# Replacements in a nanobody against a DUF2442 protein

The target is a DUF2442 domain-containing protein from the Telluria group.

Target sequence: MSGKNGFPPSLGVEVVEIDESGLRLDLGTESLWLSYADFPWFAGQPAELVRAVERSAPEHLYWPALDIDLSLASIRDPSAFPLIAAHP

Starting nanobody, numbered sequentially along its chain: QVQLVESGGGSVQAGGSLRLSCAASGNIYDFIALGWFRQGPGKEREGVASIRLLRDRTYYTDSVKGRFTISQDNAKNTIYLQMNSLKPEDTAMYFCAGRFSIFRPGLDPSGFAYWGRGTQVTVSS

A model of the two together, with the target as the first chain:
């Protein structure tokens, strides 16, 4: 992938915690908590699928096995994006 | 703050074609996906087509498959909807919308957080 500013080499992401209430991401410079209340499609998924996350762009995360795309903005402030945090 | 601005609506006879444009005021890759939605008189808003921008993956409602094509031009921060073989039932206000996550097929309006003002499409028989 390319663009005017490009990607920084080797942007990272790792799932460092999974429990009954959510999961924690480590981005190197930042740690983010994703509750199942705000992101319910992770609840009940096998841990190996949840851990298989990619940083597909500087502000985007992708779970290939789950086919989930998330912006970091939606994770940092889920209340600002209520449609992504709620199921009808 | 990113804004979505639709253009290209108008009146056309059945069987005709129109191309809608949706221009973003910022970087369209701030969104995970952009899509086209429509609302006819007295009807609920429905998804027409959407595109996952980094994956270049497209989705269409069944009634437009083979007639409508969604595409992106990243140099212009714009997506398009090419509408061919238009029918009177395609008459609606057409909206461009954007979302920051995907957890469902790409046509559910409840997943889209940003909305343009819409452009009217009228197809006469």
């Amino acid at each position: 992938m390319s663009g005017k500013n490009g990607f920084p080499p080797s942007l990272g992401v790792e799932v460092v915690e999974i429990d009954e209430s959510g999961l924690r991401l480590d981005l190197g410079t930042e740690s983010l908590w994703l509750s199942y209340a705000d992101f319910p499609w992770f609840a009940g998924q096998p841990a190996e699928l949840v851990r298989a996350v990619e940083r597909s762009a500087p502000e985007h995360l992708y779970w290939p096995a789950l086919d989930i795309d998330l912006s970091l903005a939606s994770i940092r402030d889920p209340s600002a994006f209520p449609l992504i945090a709620a199921h009808p | 703050q990113v804004q979505l601005v639709e253009s290209g609506g108008g009146s056309v006879q059945a069987g005709g074609s129109l191309r809608l444009s949706c221009a973003a005021s910022g970087n369209i890759y701030d969104f995970i996906a952009l899509g086209w939605f429509r609302q006819g008189p007295g009807k609920e808003r429905e998804g027409v087509a959407s595109i996952r921008l980094l994956r270049d993956r497209t989705y269409y409602t069944d009634s437009v498959k083979g007639r409508f094509t969604i595409s992106q031009d990243n140099a212009k921060n714009t997506i398009y909807l090419q509408m061919n073989s238009l029918k009177p039932e395609d008459t609606a206000m057409y909206f461009c919308a954007g979302r920051f996550s995907i957890f469902r097929p790409g046509l559910d309006p409840s997943g889209f957080a940003y909305w343009g003002r819409g452009t009217q499409v009228t197809v006469s028989s």

None of these binders has been made or tested, and all structures and binding effects are predictions.

## Trial 1: leucine 54 to isoleucine

The binder's Leu54, in CDR2, packs against target His60. Does this replacement hurt binding?

Prediction: No, it helps. Ile54 keeps His60 and also reaches target Ala57, so its earlier branching probably fits this strand surface better. This design becomes the template, the best so far and the base for further replacements.

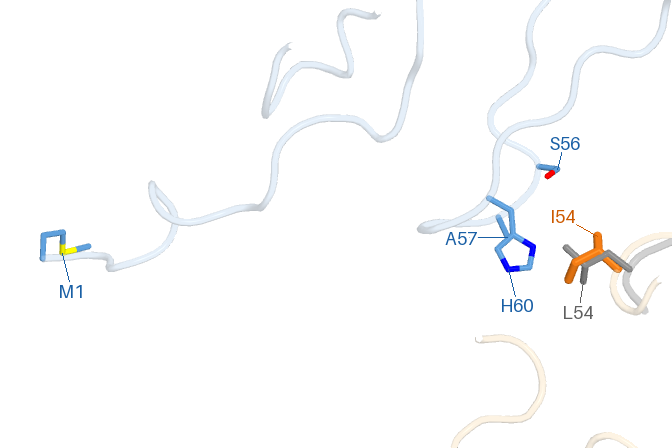
Leucine 54 to isoleucine near target Ala57 and His60, with the old side chain gray, the new one orange and target residues blue. Here and below, any dashes link polar atoms that lie close in one sampled model; some don't hold up in repeat predictions, and the text doesn't count them.

## Trial 2: tyrosine 29 to serine, isoleucine 102 to leucine, glycine 111 to tryptophan

Tyr29 (CDR1) and Ile102 (CDR3) make backbone hydrogen bonds to target His60 and Asp69, respectively; Gly111 (CDR3) grazes target Ile84. Is this set expected to increase affinity?

Prediction: No; a decrease is expected. Both bonds survive and Trp111 finds no steady partner, leaving the decline unexplained. The template stays.

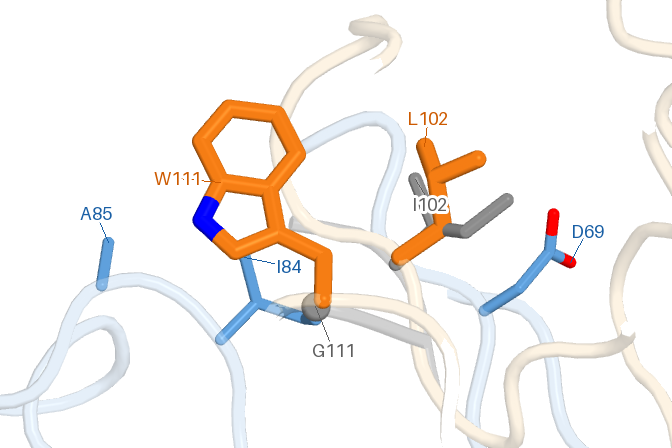
Isoleucine 102 to leucine and glycine 111 to tryptophan, with target Asp69 and Ile84.

## Trial 3: isoleucine 102 to tryptophan, phenylalanine 103 to tyrosine

Ile102 pairs backbones with target Asp69, and Phe103 rests on target Trp41 and Ile68. Can I order this pair without worrying about losing binding?

Prediction: Yes, binding should improve. Trp102 adds packing on Asp69 and Tyr103 keeps both partners, although binder Arg52 loses a hydrogen bond to target Asp67's backbone. The broader indole may help, but neither replacement is isolated. Both enter the template.

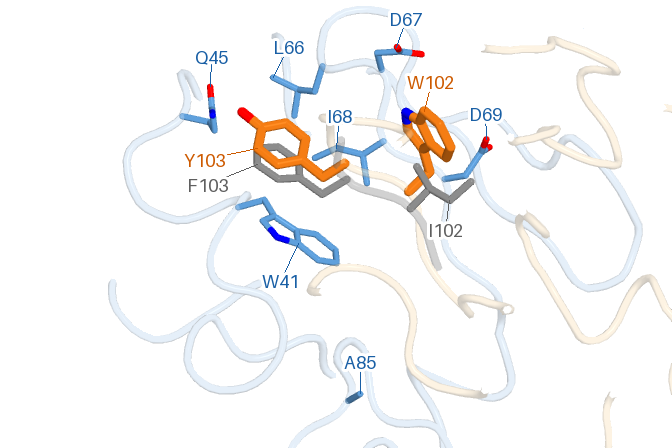
Isoleucine 102 to tryptophan and phenylalanine 103 to tyrosine, with target Trp41, Ile68 and Asp69.

## Trial 4: isoleucine 32 to alanine, isoleucine 54 to tyrosine

Ile32 (CDR1) covers target His60, Asp69, Leu70 and Ser71, while Ile54 touches target Ala57 and His60. Do these replacements weaken binding?

Prediction: Yes, they do. Tyr54 keeps its partners, but Ala32 only brushes His60 and Asp69, and binder Tyr29 loses its bond to His60. Alanine is probably too short to fill this patch. The template is unchanged.

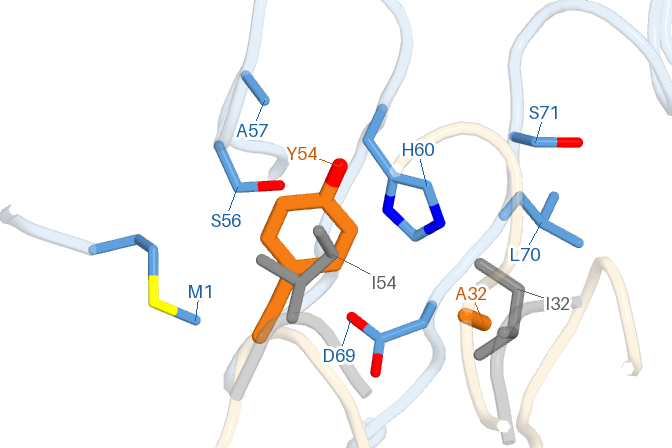
Isoleucine 32 to alanine and isoleucine 54 to tyrosine, with target Ala57, His60 and Asp69.

## Trial 5: arginine 52 to serine, phenylalanine 100 to leucine

Arg52 (CDR2) forms salt bridges with target Asp67 and Asp69. Phe100 (CDR3) bonds to target Ser71 through its backbone and packs on target Phe81. Should affinity rise?

Prediction: No; a large decrease is expected, with no reliable placement of the binder. Short, neutral serine cannot form salt bridges, a plausible though unisolated cause. The template stays.

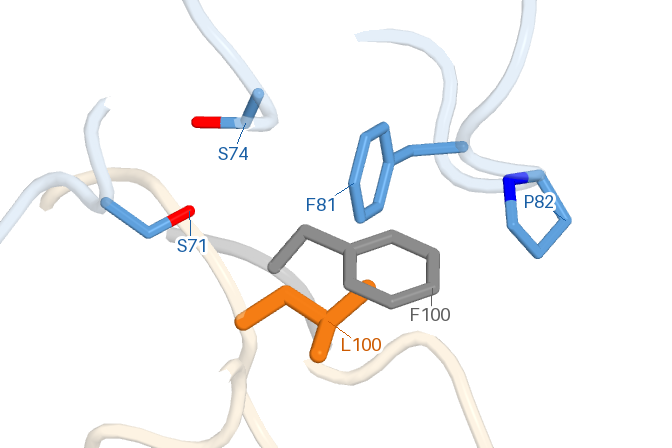
Phenylalanine 100 to leucine, with target Ser71 and Phe81.

## Trial 6: isoleucine 32 to lysine, arginine 55 to histidine, tyrosine 103 to leucine, tyrosine 114 to phenylalanine

Ile32 covers the target's His60 patch, and Arg55 (CDR2) packs on target Tyr62 and salt-bridges target Asp69. Tyr103 touches target Trp41 and Ile68; Tyr114 (CDR3) skims target Ala80. Can I order these without risking binding?

Prediction: No, binding likely drops sharply, and the complex becomes uncertain. Burying lysine's charge or removing Arg55's could each be costly. None is kept.

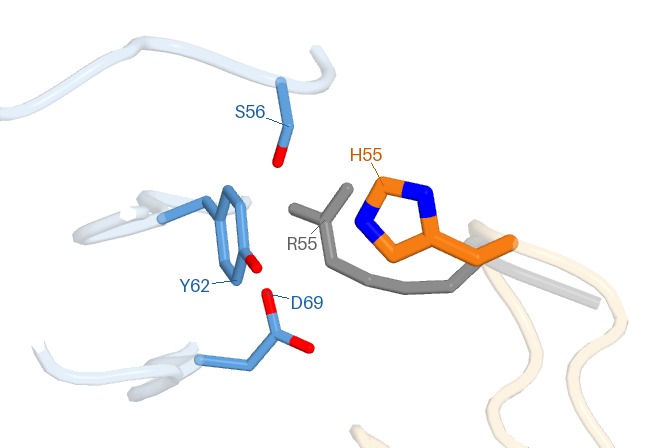
Arginine 55 to histidine near target Tyr62 and Asp69, with the variant laid onto the earlier design's pose.

## Trial 7: tyrosine 29 to leucine, isoleucine 32 to valine, phenylalanine 100 to leucine, serine 101 to alanine

Tyr29 bonds to target His60, with Ile32 packed alongside. Phe100 meets target Ser71 and Phe81, and Ser101 touches target Trp41. Does this set hurt binding?

Prediction: No, it helps. Leu29 and Val32 preserve their contacts, Leu100 adds packing on target Ser71 and Ser74, and Ala101 reaches target Leu83. This may outweigh a lost backbone bond to Ser71 and reduced packing by binder Trp102 and Tyr103. All four join the template. Since Leu100 is tolerated here, suspicion for trial 5 shifts toward losing Arg52.

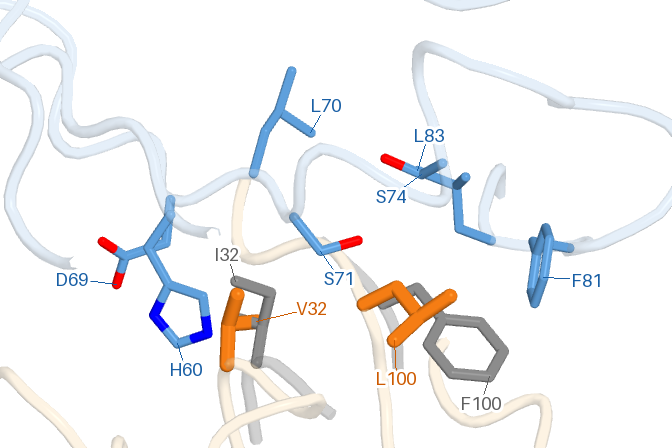
Isoleucine 32 to valine and phenylalanine 100 to leucine, with target His60, Ser71 and Phe81.

## Trial 8: tyrosine 103 to phenylalanine, glycine 111 to leucine, alanine 113 to glycine

In CDR3, Tyr103 packs on target Trp41, Gly111 grazes target Leu83, and Ala113 rests on target Pro82. Is an affinity gain expected?

Prediction: No; a decrease is expected. Phe103 adds target His87 and Leu111 still only grazes Leu83, while Gly113 loses steady contact and binder Ala101 leaves Leu83. Removing Ala113's methyl may loosen the loop. The template stands.

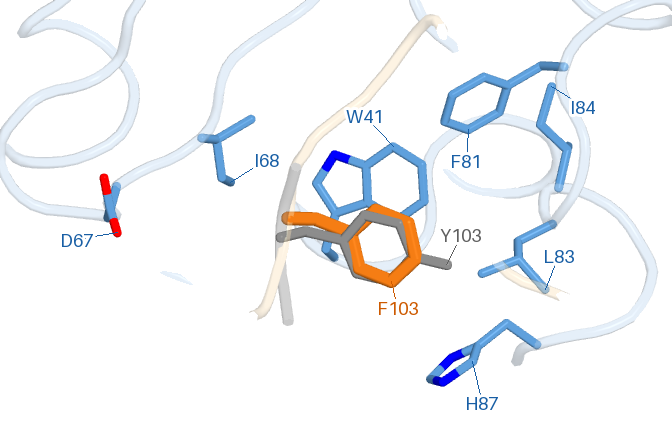
Tyrosine 103 to phenylalanine, with target Trp41 and His87.

## Trial 9: isoleucine 54 to histidine, tyrosine 114 to leucine

Ile54 packs on target Ala57, and Tyr114 lightly touches target Ala80, Phe81 and Pro82. Can I order this pair and keep binding?

Prediction: No, binding likely falls steeply. His54 trades Ala57 for packing and a hydrogen bond with target His60, binder Val32 loses His60, and Leu114 has no steady contact. A ring at 54 may disturb the neighbouring packing. Neither is kept.

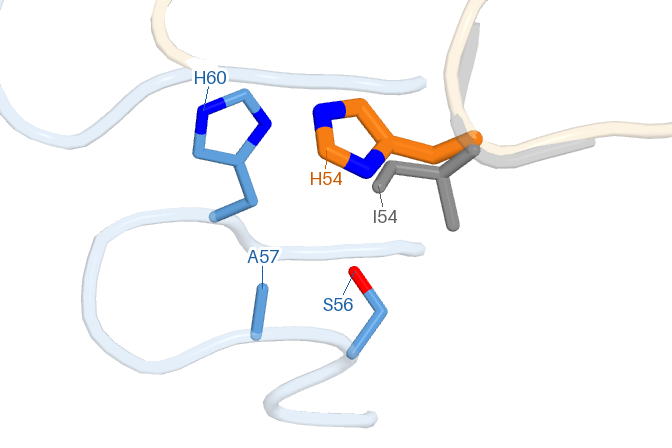
Isoleucine 54 to histidine, with target Ala57 and His60.

## Trial 10: leucine 29 to histidine, aspartate 30 to serine, valine 32 to asparagine, arginine 55 to tryptophan

Leu29 bonds to target His60, Asp30 brushes His60 and target Ser71, and Val32 packs on both. Arg55 engages target Tyr62 and Asp69. Does binding suffer?

Prediction: Yes, badly, and no dependable binding position emerges. Placing a polar group at 32 and removing the charge at 55 are both plausible causes. The template stays.

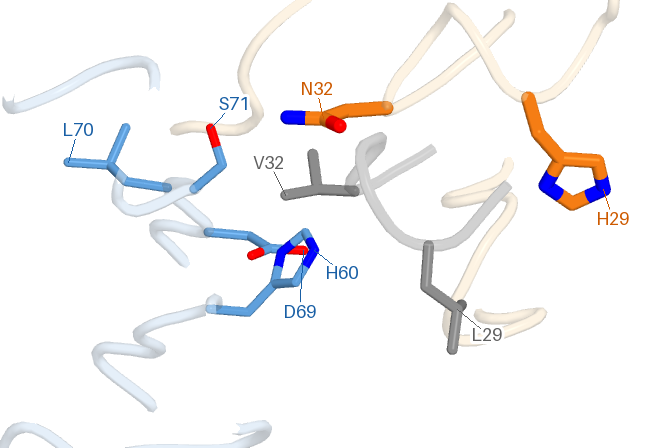
Leucine 29 to histidine and valine 32 to asparagine, with target His60 and Ser71.

## Trial 11: arginine 52 to lysine, tryptophan 102 to histidine, tyrosine 103 to phenylalanine, tyrosine 114 to phenylalanine

Arg52 bridges target Asp67 and Asp69, and Trp102 pairs backbones with Asp69. Tyr103 touches target Trp41; Tyr114 skims target Ala80 through Pro82. Are these expected to raise affinity?

Prediction: No; a large decrease is expected, with the binder's placement unresolved. Lysine keeps the charge but may not span both aspartates like arginine's broad guanidinium, though the other replacements could contribute. All are dropped.

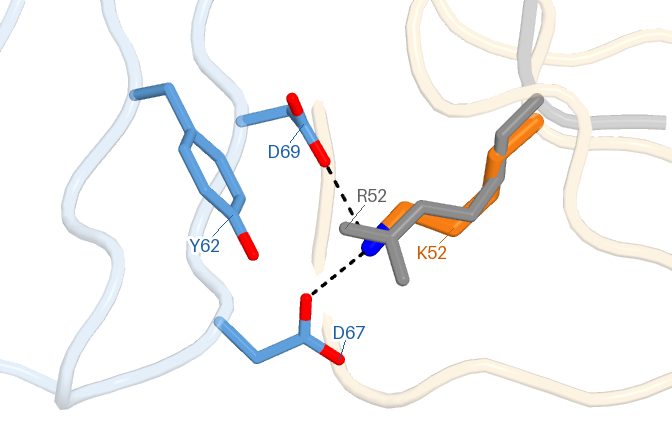
Arginine 52 to lysine, with target Asp67 and Asp69.

## Trial 12: aspartate 30 to glutamate, leucine 100 to tyrosine, glycine 111 to aspartate

Asp30 grazes target His60 and Ser71, Leu100 contacts target Ser71, Ser74 and Phe81, and Gly111 brushes target Leu83. Can I order these without losing binding?

Prediction: Yes, binding should improve. Glu30 gains a backbone hydrogen bond to Ser71, Tyr100 keeps Ser71 and Phe81, and Asp111 stays peripheral. Binder Leu29 now packs on His60. A better-seated CDR1 may outweigh binder Arg57's lost salt bridge to target Asp67 and Ala101's lost packing on Leu83. This becomes the template.

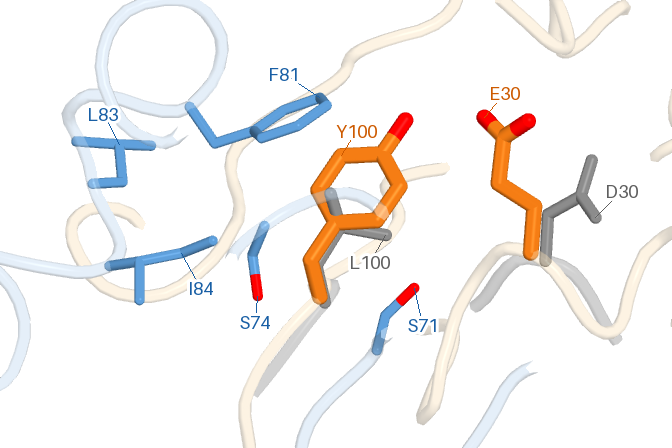
Aspartate 30 to glutamate and leucine 100 to tyrosine, with target Ser71 and Phe81.

## Trial 13: asparagine 27 to leucine, valine 32 to isoleucine, tryptophan 102 to tyrosine, tyrosine 103 to arginine

Asn27 (CDR1) hydrogen-bonds to target Glu59, and Val32 covers the target's His60 patch. Trp102 and Tyr103 meet target Asp69 and Trp41, respectively. Does this set hurt binding?

Prediction: Yes, severely. Positions 32, 102 and 103 keep their partners, but Leu27 loses Glu59. Binder Leu29, Glu30 and Phe31 lose contacts with target His60 or Ser71, and Glu30 approaches the like-charged Glu59, suggesting an unsettled CDR1. The template stays.

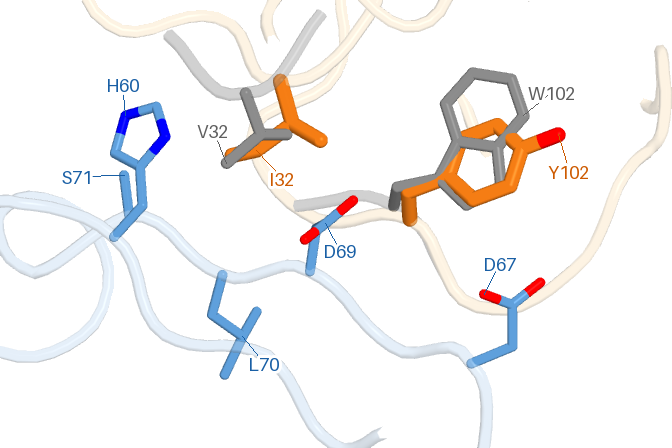
Valine 32 to isoleucine and tryptophan 102 to tyrosine, with target His60 and Asp69.

## Trial 14: arginine 55 to asparagine, tyrosine 103 to tryptophan, serine 110 to leucine, phenylalanine 112 to tyrosine

Arg55 engages target Tyr62 and Asp69. In CDR3, Tyr103 touches target Trp41, Ser110 grazes target Leu83, and Phe112 has no steady partner. Should affinity increase?

Prediction: No; a decrease is expected. Trp103 adds target Leu83 and Ile84, Leu110 engages target Ala85 and Pro88, and Tyr112 brushes Ala85. Asn55, however, loses its partners, and the missing salt bridge may outweigh those gains. None is kept.

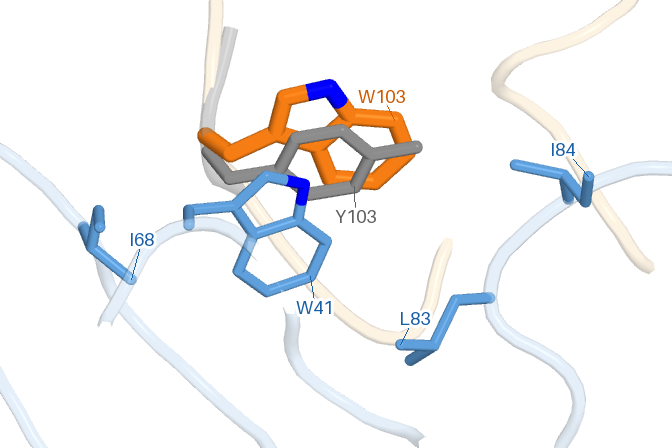
Tyrosine 103 to tryptophan, with target Trp41, Leu83 and Ile84.

## Trial 15: tyrosine 103 to glutamine, phenylalanine 112 to methionine

Tyr103 lies against target Trp41, while Phe112 makes no lasting contact. Can I order this pair without worrying about binding?

Prediction: Yes, binding should improve. Gln103 still packs on Trp41, so a ring seems unnecessary there. Met112 pairs backbones with target Ala85, and binder Ala113 packs on target Leu83. Flexible methionine may help the loop settle, though the credit cannot be divided. Both enter the template.

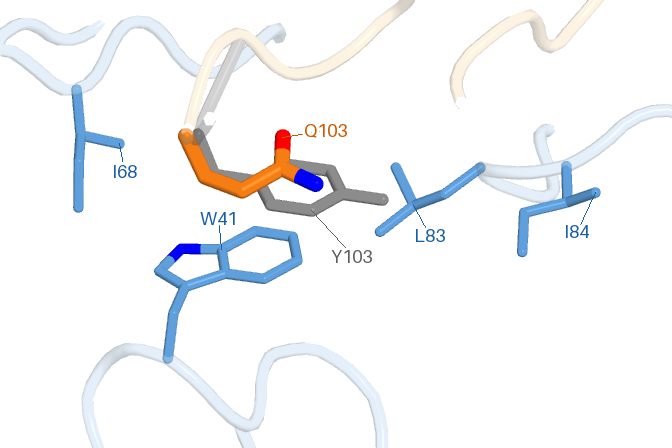
Tyrosine 103 to glutamine, with target Trp41 and Leu83.

## Trial 16: asparagine 27 to leucine

Asn27 hydrogen-bonds to target Glu59. Does this replacement alone hurt binding?

Prediction: Yes, it does. Leu27 has no steady contact, and binder Glu30's new contacts with target Ser71 and Ala73 do not compensate. Leucine's side chain cannot donate a hydrogen bond to a carboxylate, which likely explains the loss. The template keeps Asn27.

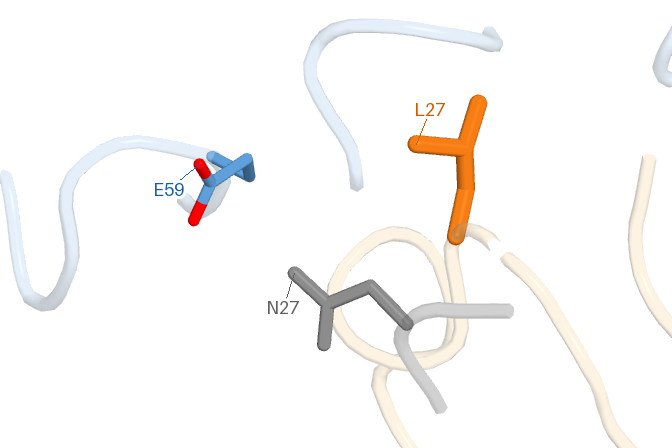
Asparagine 27 to leucine, with target Glu59.

## Trial 17: tyrosine 100 to phenylalanine, serine 110 to tyrosine, alanine 113 to leucine

Tyr100 contacts target Ser71 and Phe81, Ser110 brushes target Ile84, and Ala113 packs on target Leu83. Is higher affinity expected?

Prediction: No; a large decrease is expected. Phe100 keeps its partners, Tyr110 reaches target His87 and Pro88, and Leu113 moves to Phe81. Binder Glu30 loses Ser71 and Phe81, and Met112 loses its bond to target Ala85. The added bulk may displace CDR3. The template stands.

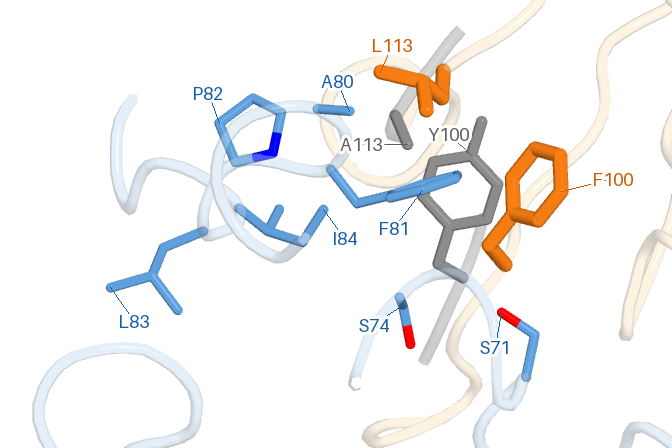
Tyrosine 100 to phenylalanine and alanine 113 to leucine, with target Ser71, Phe81 and Leu83.

## Trial 18: glutamate 30 to isoleucine, phenylalanine 31 to valine, tryptophan 102 to valine

Glu30, Phe31 and Trp102 make backbone bonds to target Ser71, His60 and Asp69, respectively; Glu30 also packs on target Phe81. Can I safely order these?

Prediction: No, binding likely drops sharply. Ile30 packs on target Ala73 and Phe81 but loses the Ser71 bond, while both valines keep their bonds. With other contacts gained nearby, the size of the drop is hard to explain. The template stays.

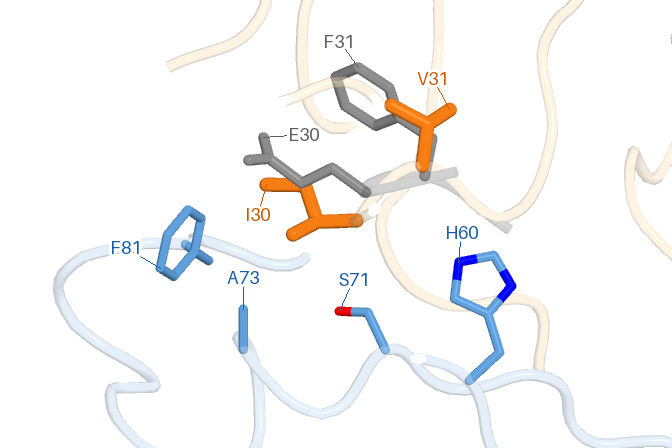
Glutamate 30 to isoleucine and phenylalanine 31 to valine, with target His60, Ser71 and Phe81.

## Trial 19: valine 32 to tyrosine, methionine 112 to glutamine

Val32 fits against target His60, Asp69, Leu70 and Ser71, and Met112 pairs backbones with target Ala85. Does this pair hurt binding?

Prediction: Yes, greatly, and the model finds no convincing complex. Tyrosine is probably too large for the space at 32, although Gln112 may contribute. Neither is kept.

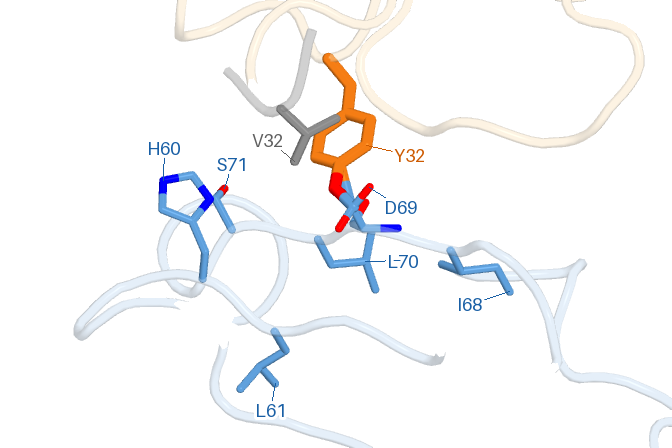
Valine 32 to tyrosine, with target His60, Asp69, Leu70 and Ser71.

## The resulting design

The best design overall comes from trial 15 and accumulates the replacements of trials 1, 3, 7, 12 and 15. It is predicted to bind far better than the start, with a confidently modelled interface.

Final sequence: QVQLVESGGGSVQAGGSLRLSCAASGNILEFVALGWFRQGPGKEREGVASIRLIRDRTYYTDSVKGRFTISQDNAKNTIYLQMNSLKPEDTAMYFCAGRYAWQRPGLDPSDMAYWGRGTQVTVSS

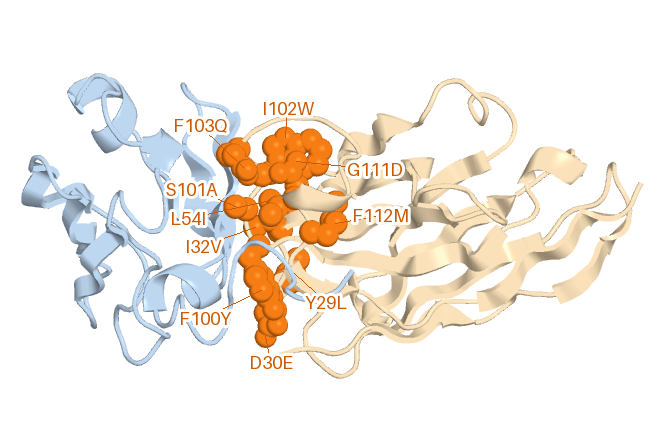
The final complex, with the target pale blue, the binder pale orange and side chains that differ from the start as orange spheres.

## What this target wants from a binder

The predictions favor arginines at binder positions 52 and 55, facing the target's acidic Asp67 and Asp69, with Arg57 alongside. Every variant replacing Arg52 or Arg55 fares worse, though always with other changes present.

Around target His60, they favor medium, branched, nonpolar side chains: valine or isoleucine at 32 and isoleucine at 54. At 27, they favor asparagine, a hydrogen-bond donor for target Glu59. Only the preferences at 27 and 54 rest on single replacements.

Backbone bonds carry much of the remaining modelled interface, joining binder 29 and 31 to target His60, 30 and 100 to Ser71, 102 to Asp69, and 112 to Ala85. The favored design holds these with Leu29, Phe31, Glu30, Tyr100, Trp102 and Met112. It also sets Ala101 and Gln103 against target Trp41, and Ala113 against target Leu83.

The predictions argue against tiny, polar or aromatic residues at 32, rings at 54, and added bulk at 110, 111 or 113, though this evidence comes from combined replacements. New contacts at the edge tend not to pay when the central salt bridges or backbone bonds are lost.